Target, the bacterial toxin CcdB: MSQFTLYKNKDKSSAKTYPYFVNVQSDLLDNLNTRLVIPLTPIDLLDKKAPSHLCPTIHIDEGDFVMLTQQMTSVPVKILTDPVNELSTFRNEIIAAIDFLVTGI

Starting binder, a 74-residue minibinder: SKIEEIIKAMLKLLEKAKEAKEKADKDGDPDSTISPILEATRELNEVIEKNGGGDYYFLFFIFIILLDILFNKN

Computed backbone of the complex, before any changes:
Amino acid sequence: MSQFTLYKNKDKSSAKTYPYFVNVQSDLLDNLNTRLVIPLTPIDLLDKKAPSHLCPTIHIDEGDFVMLTQQMTSVPVKILTDPVNELSTFRNEIIAAIDFLVTGI
Amino acid sequence: SKIEEIIKAMLKLLEKAKEAKEKADKDGDPDSTISPILEATRELNEVIEKNGGGDYYFLFFIFIILLDILFNKN
Repeated sequence: MSQFTLYKNKDKSSAKTYPYFVNVQSDLLDNLNTRLVIPLTPIDLLDKKAPSHLCPTIHIDEGDFVMLTQQMTSVPVKILTDPVNELSTFRNEIIAAIDFLVTGI
Repeated sequence: SKIEEIIKAMLKLLEKAKEAKEKADKDGDPDSTISPILEATRELNEVIEKNGGGDYYFLFFIFIILLDILFNKN
């Protein structure tokens, strides 16, 4: 499970709001039993307030989503079992959003 | 104090995450940890924002590290 792989959320109670997670953890840390992930939410579920820099829009074959960078969290690797896409083409936007979360720039 | 209030919330949310992990392990259903983890993360962010925001975001990363330790122990 490599960095920027998109995984389907298999938890039925949260999957409608957060259908996918993106792994943002460096591949250098593959020996850990957890992964740092950011949830994606469908753009249609968002209110009138979708910040672009912190929360980039991701347009992929699965649909249109917003990455909720402020909801970044650590999950066990054993829940990341259904890879559905690779977001490597969004690497610069994802890294910029994480930098903005940490530094505010 | 504001930092004491954030730490109290953090410890309560870690206990909830531990309970969710124990239940998920018992039931053989690791996916059931996802909703409690996301809720705990969101609730902690709300407490941090309520108590001063940016100056206390290092506690959010400490919380993420503690979740990592919890899930790596067994």

The starting design met CcdB with its second and third helices. Helix 2 lay against the target's loop around Asp11, its aromatic Tyr18 and Phe21, and its Gln71 and Thr73. Helix 3 reached the target's Asn33, Thr34, Thr73, Pro76 and Val102. All structures and binding effects here are computed estimates that only experiments could confirm.

## Candidate 1: L38Y+N45R

In the starting design, the first baseline, binder Leu38 packed against target Tyr18 and Phe21, and binder Asn45 hydrogen-bonded to the backbone of target Gln70. With L38Y+N45R, binding would probably be compromised. No reliable pose emerged. Both replacements were larger, so crowding at either position was plausible.

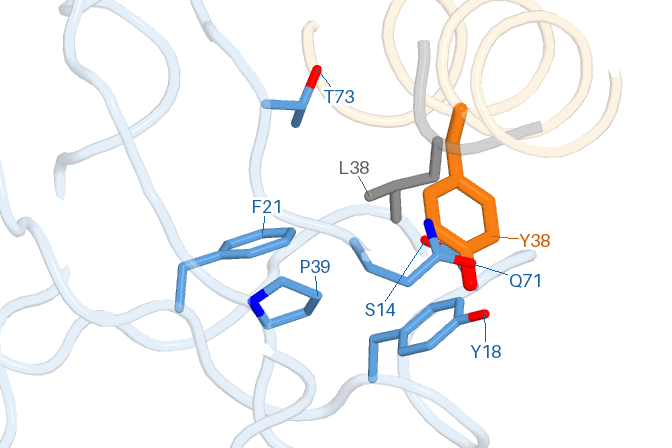
L38Y laid onto the baseline pose near target Tyr18 and Phe21, with the old side chain gray, the new one orange and target residues blue. Dashes in these pictures mark polar contacts in a single prediction; only those that persist from model to model count as bonds in the text.

## Candidate 2: S35P

Binder Ser35, in helix 2, made a backbone hydrogen bond to target Asp11. In the S35P variant, the predicted hold on the target was weaker, and the binder could not be placed with confidence. Proline has no backbone NH to donate and strains helices, either of which could explain this.

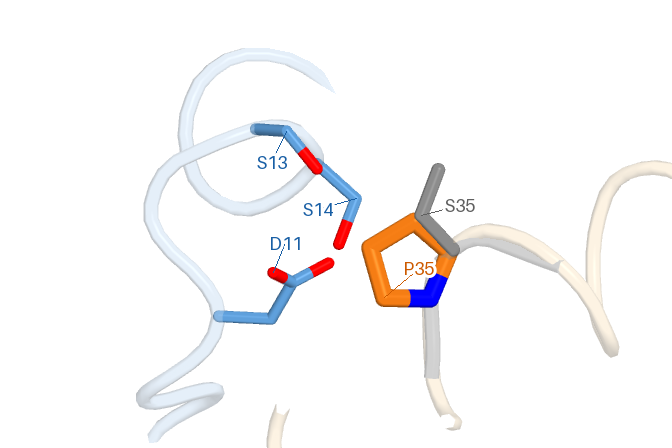
S35P laid onto the baseline pose beside target Asp11, Ser13 and Ser14.

## Candidate 3: R42K

Binder Arg42 rested against target Gln71. For R42K, predicted affinity was similar to the baseline's. Lysine kept that contact, suggesting that another long, positive side chain could do the same job. The change was not kept.

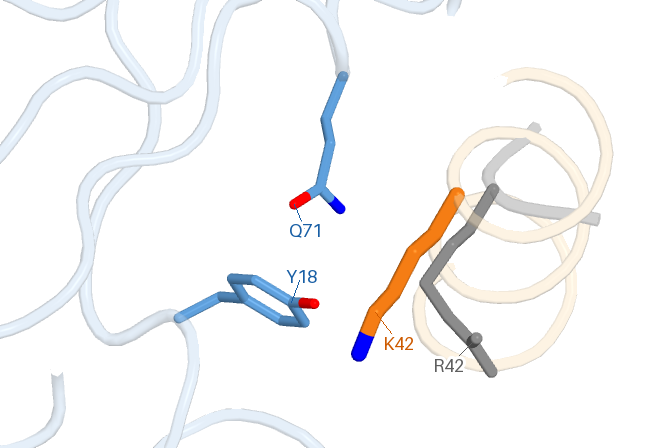
R42K with target Tyr18 and Gln71.

## Candidate 4: F71I

Binder Phe71, near the end of helix 3, packed against target Pro76. Making F71I would probably impair binding. The pose became uncertain. Isoleucine is still hydrophobic, but it branches next to the backbone and may have had the wrong shape for this spot.

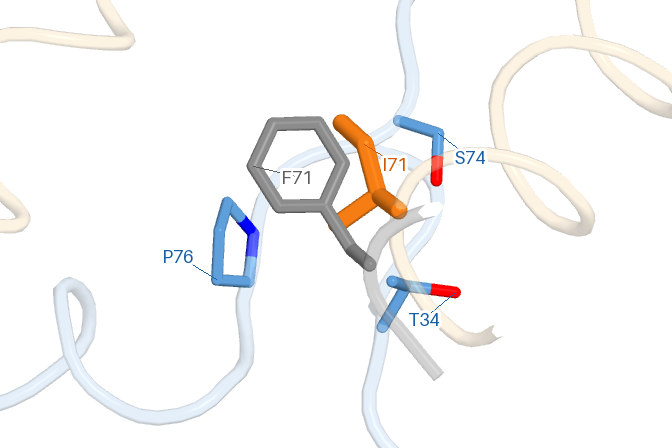
F71I with target Thr34, Ser74 and Pro76.

## Candidate 5: I37T+I64N

Binder Ile37 and Ile64 both touched target Thr73, from helices 2 and 3 respectively. The I37T+I64N variant had a weaker modelled grip and no dependable pose. Making both residues polar probably removed nonpolar cover from Thr73, though their separate effects were unknown.

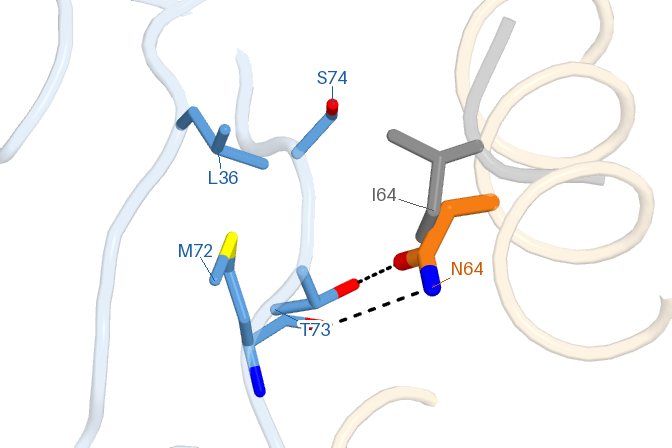
The I64N change with target Leu36, Met72, Thr73 and Ser74.

## Candidate 6: L38A

L38A shortened the binder leucine that lay against target Tyr18 and Phe21. Computed affinity was lower than the baseline's, with no convincing placement. A lone methyl group probably left those rings uncovered, and this single change pointed to Leu38 as an important contact.

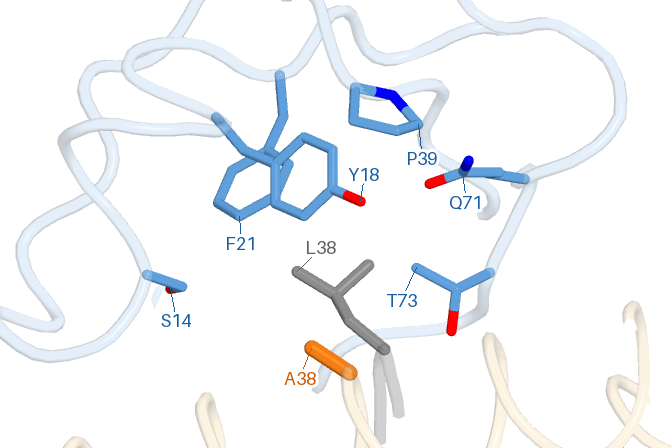
L38A with nearby target residues including Tyr18, Phe21 and Pro39.

## Candidate 7: E19K+R42A+E46K

Binder Arg42 touched target Gln71, while binder Glu19 (helix 1) and Glu46 (helix 2) had no consistent target contact. With E19K+R42A+E46K, binding would probably suffer. The complex was no longer well defined. Losing the long side chain at 42 may have mattered, but so may the charge reversals.

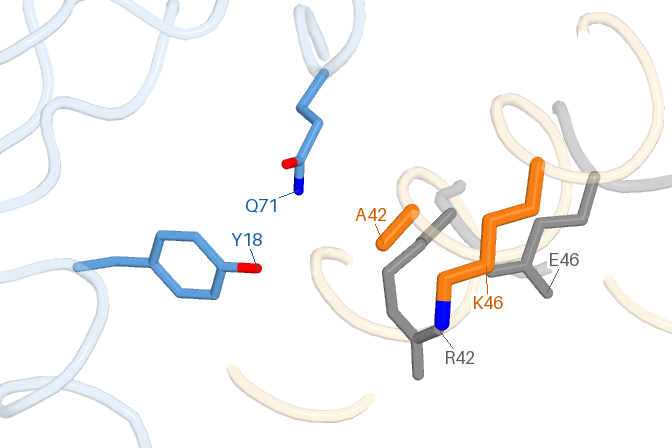
R42A and E46K with target Tyr18 and Gln71.

## Candidate 8: F71L+N72E

Binder Phe71 sat on target Pro76, and binder Asn72 packed against target Asn33, hydrogen-bonding to its side chain and backbone. In the F71L+N72E variant, the predicted hold was far stronger.

Leu71 spread across target Ser74, Val75 and Pro76. Glu72 packed against target Leu32 and Asn33, and hydrogen-bonded to the backbone of Asn33 and Thr34 and to the Thr34 side chain. Leucine, branching farther out than isoleucine, may have fitted the strand better, while glutamate's longer reach probably brought more donors within range. Neither change was tested alone. The pair became the new baseline.

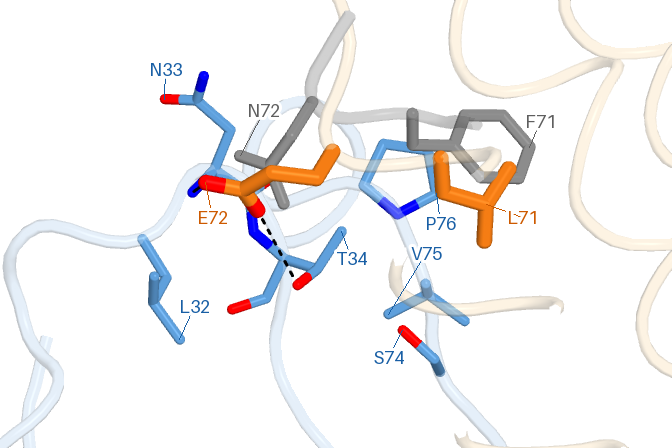
F71L+N72E with target Leu32 to Thr34 and Ser74 to Pro76.

## Candidate 9: F60H

Binder Phe60, in helix 3, only grazed target Gln70 and Met72. For F60H, predicted affinity was higher than the baseline's.

His60 hydrogen-bonded to the backbone of target Met72, something a phenyl ring cannot do, and this probably helped. Elsewhere, binder Tyr57 gained packing and a hydrogen bond at target Gln70, and binder Ile64 reached target Leu36, although binder Glu72 left target Leu32. F60H joined the baseline.

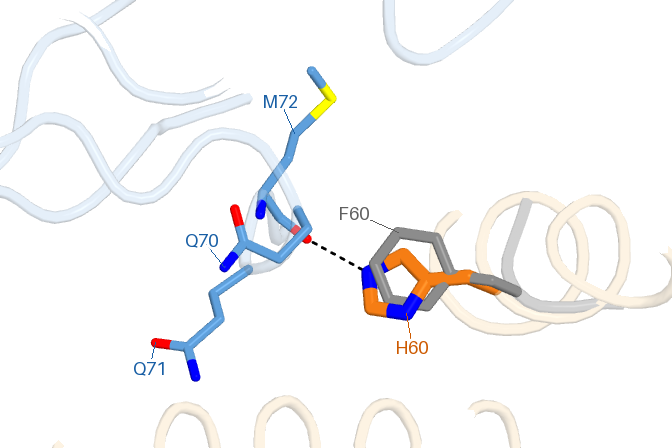
F60H with target Gln70, Gln71 and Met72.

## Candidate 10: L38R+I64W

Binder Leu38 covered target Tyr18 and Phe21, and binder Ile64 now touched target Leu36, Met72 and Thr73. Making L38R+I64W would probably damage binding severely. No credible pose remained. A charge on the aromatic patch and a bulky indole against the strand were both plausible causes.

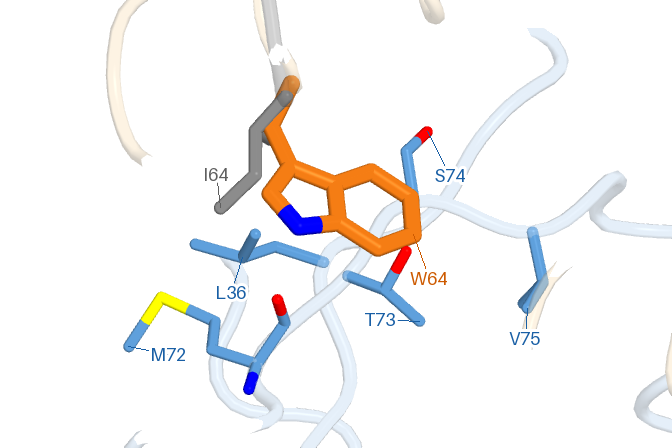
The I64W change laid onto the baseline pose near target Leu36 and Met72 to Val75.

## Candidate 11: S35T+I64Q+E72V

In this baseline, binder Ser35 only brushed target Asp11, Ser13 and Ser14. Binder Ile64 packed against target Leu36, Met72 and Thr73, and binder Glu72 hydrogen-bonded to target Asn33 and Thr34. The S35T+I64Q+E72V variant was predicted to hold the target less tightly.

Thr35 formed hydrogen bonds with target Asp11 and Ser14, and Gln64 with target Thr73 and the backbone of Met72 and Ser74. Val72, however, scarcely reached Asn33 and Thr34, and binder Leu67 and Leu71 lost contact with target Ser74 and Thr34 respectively. The new bonds may not have repaid the loss of the glutamate's network and the nonpolar packing.

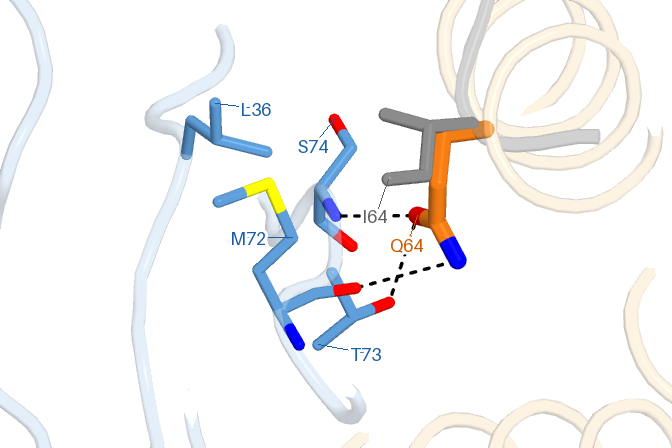
The I64Q change with target Leu36, Met72, Thr73 and Ser74.

## Candidate 12: T41V

Binder Thr41 packed against target Gln71 and Thr73 and hydrogen-bonded to Thr73. Computed affinity for T41V fell below the baseline's.

Val41 kept only Gln71. Binder Arg42, Ile64 and Leu67 lost packing on target Gln71, Leu36 and Ser74 respectively, while binder Asp68 gained some on Ser74. Valine is nearly threonine's shape, so the missing hydroxyl was the likely cause.

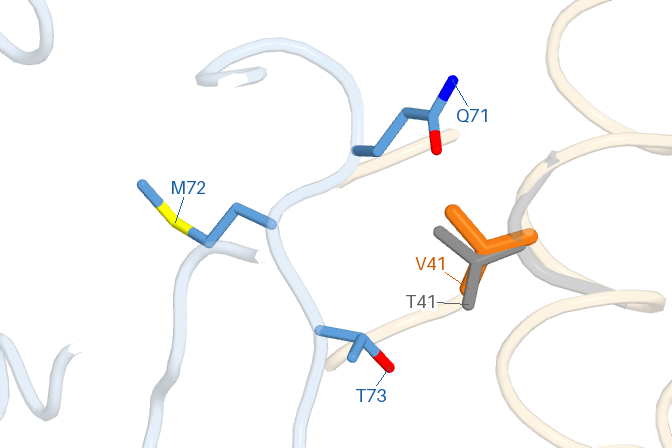
T41V with target Gln71, Met72 and Thr73.

## Candidate 13: D31E+I34E+L38F

Binder Asp31 lightly touched target Lys10, Asp11 and Ile79. Binder Ile34 packed against target Asp11, Phe21 and Ile79, and binder Leu38 against Tyr18 and Phe21. With D31E+I34E+L38F, binding would probably be badly compromised. The binder found no settled position. Glu34 would have put a charge among hydrophobic residues and near the like-charged Asp11, and Phe38 may have been too bulky, but no single change could be blamed.

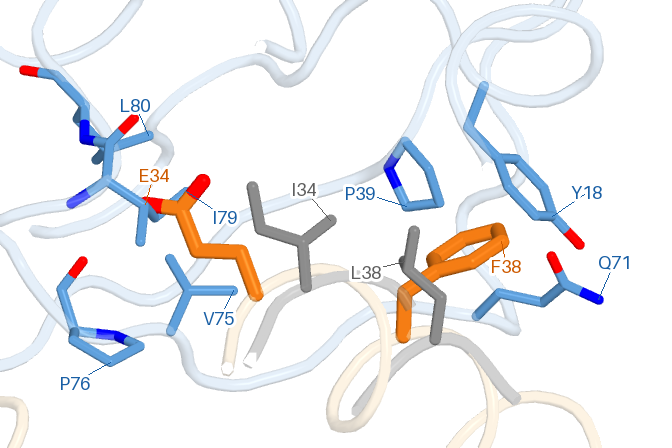
I34E and L38F laid onto the baseline pose, with target residues including Tyr18, Val75 and Ile79.

## Candidate 14: I64V

I64V trimmed a carbon from the binder residue touching target Leu36, Met72 and Thr73. The predicted hold was essentially unchanged. Val64 retained only Thr73, suggesting that the other contacts added little. The baseline kept isoleucine.

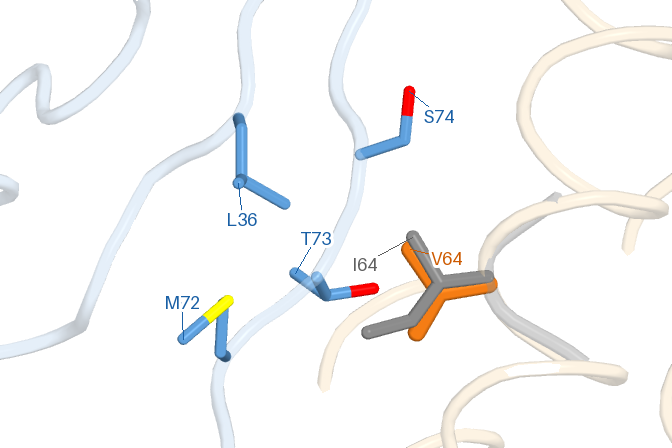
I64V with target Leu36, Met72, Thr73 and Ser74.

## Candidate 15: L71Y

Binder Leu71 lay against target Thr34, Ser74, Val75 and Pro76. For L71Y, predicted affinity was far below the baseline's.

Tyr71 touched only Thr34 and Pro76. Binder Leu67 came away from target Ser74, while binder Asp68 lost packing and Glu72 a hydrogen bond at target Thr34. The large ring probably propped this end of helix 3 away from the target. Since isoleucine had also fared poorly here, shape seemed to matter as well as size.

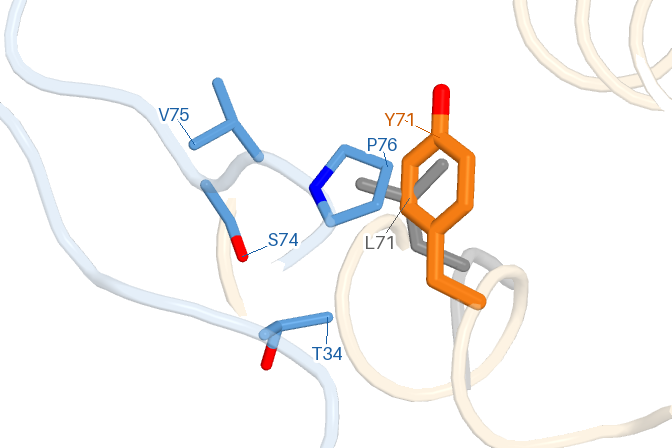
L71Y with target Thr34, Ser74, Val75 and Pro76.

## Candidate 16: S35F+L38Q

Binder Ser35 skimmed target Asp11, Ser13 and Ser14, and binder Leu38 rested on target Tyr18 and Phe21. Making S35F+L38Q would probably weaken binding greatly. There was no trustworthy pose. Phenylalanine may have crowded the polar loop, and glutamine may have been a poor partner for the aromatic patch.

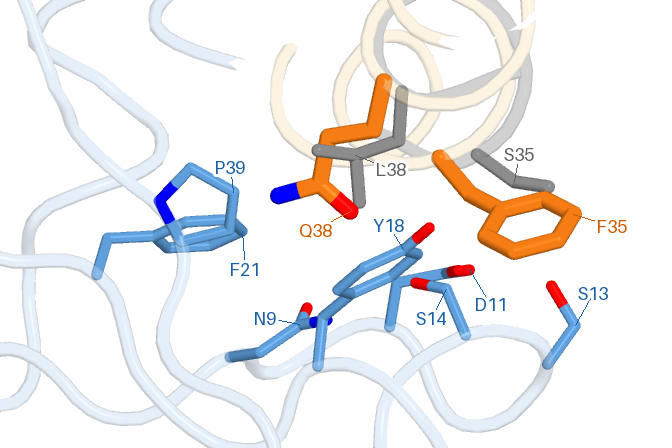
S35F+L38Q laid onto the baseline pose, with target residues including Asp11, Ser14, Tyr18 and Phe21.

## Candidate 17: F61L+I64V+D68S

Binder Phe61 packed against target Leu101, and binder Ile64 against target Leu36, Met72 and Thr73. Binder Asp68 touched target Thr34 and hydrogen-bonded to it and Ser74. In the F61L+I64V+D68S variant, the modelled hold was stronger.

Leu61 only grazed target Met72 and Val102, Val64 stayed on Thr73, and Ser68 kept the bond to Ser74. Binder Glu72 regained target Leu32. These mostly sparser contacts did not explain the gain. I64V alone had been neutral, so the benefit probably involved F61L, D68S or the combination. All three changes were kept.

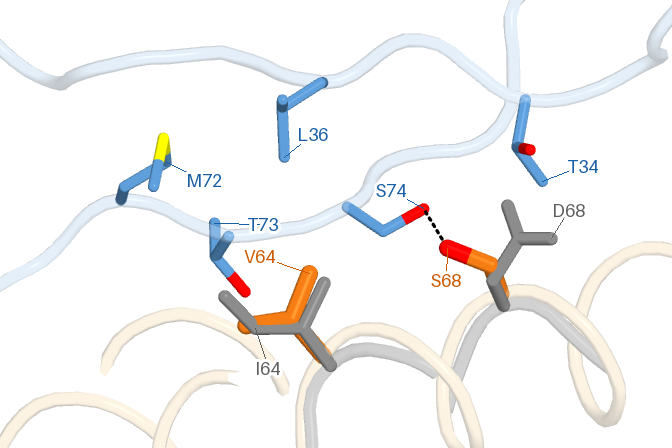
I64V and D68S with target Thr34, Leu36, Met72, Thr73 and Ser74.

## The resulting design and the site's preferences

The best design overall was candidate 17, carrying F60H+F61L+I64V+D68S+F71L+N72E. It had a confidently modelled interface and was predicted to bind far better than the start.

Final binder: SKIEEIIKAMLKLLEKAKEAKEKADKDGDPDSTISPILEATRELNEVIEKNGGGDYYFLHLIFVILLSILLEKN

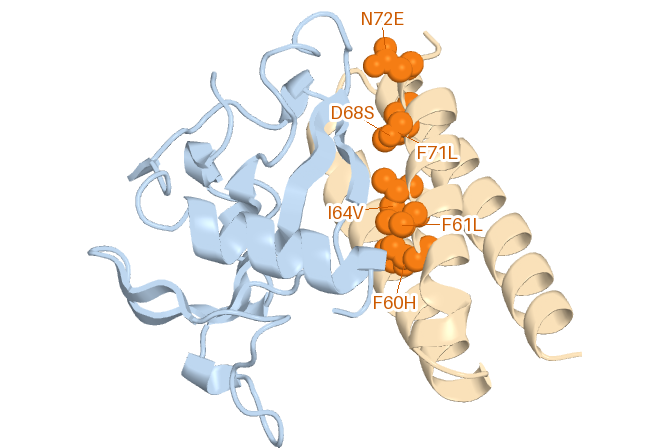
The whole final complex, with the target pale blue, the binder pale orange and side chains that differ from the start as orange spheres.

On binder helix 2, the predictions favored Leu38 against target Tyr18 and Phe21, and the Thr41 hydroxyl bonded to target Thr73. Ile34 and Ile37 supplied further nonpolar packing, though neither was tested alone. Arginine or lysine served at 42.

On helix 3, they favored His60 for the target's Met72 backbone and isoleucine or valine at 64 against Thr73. They also favored Leu71 along target Ser74 to Pro76, paired with Glu72 bonding to target Asn33 and Thr34. The smaller Leu61 and Ser68 had support only as part of a group.

The predictions argued against proline at 35, alanine at 38, valine at 41, and isoleucine or tyrosine at 71. Every combination that put a polar, charged or aromatic residue at 34, 37, 38 or 64 also lost ground, so those binder positions looked best kept aliphatic and medium-sized.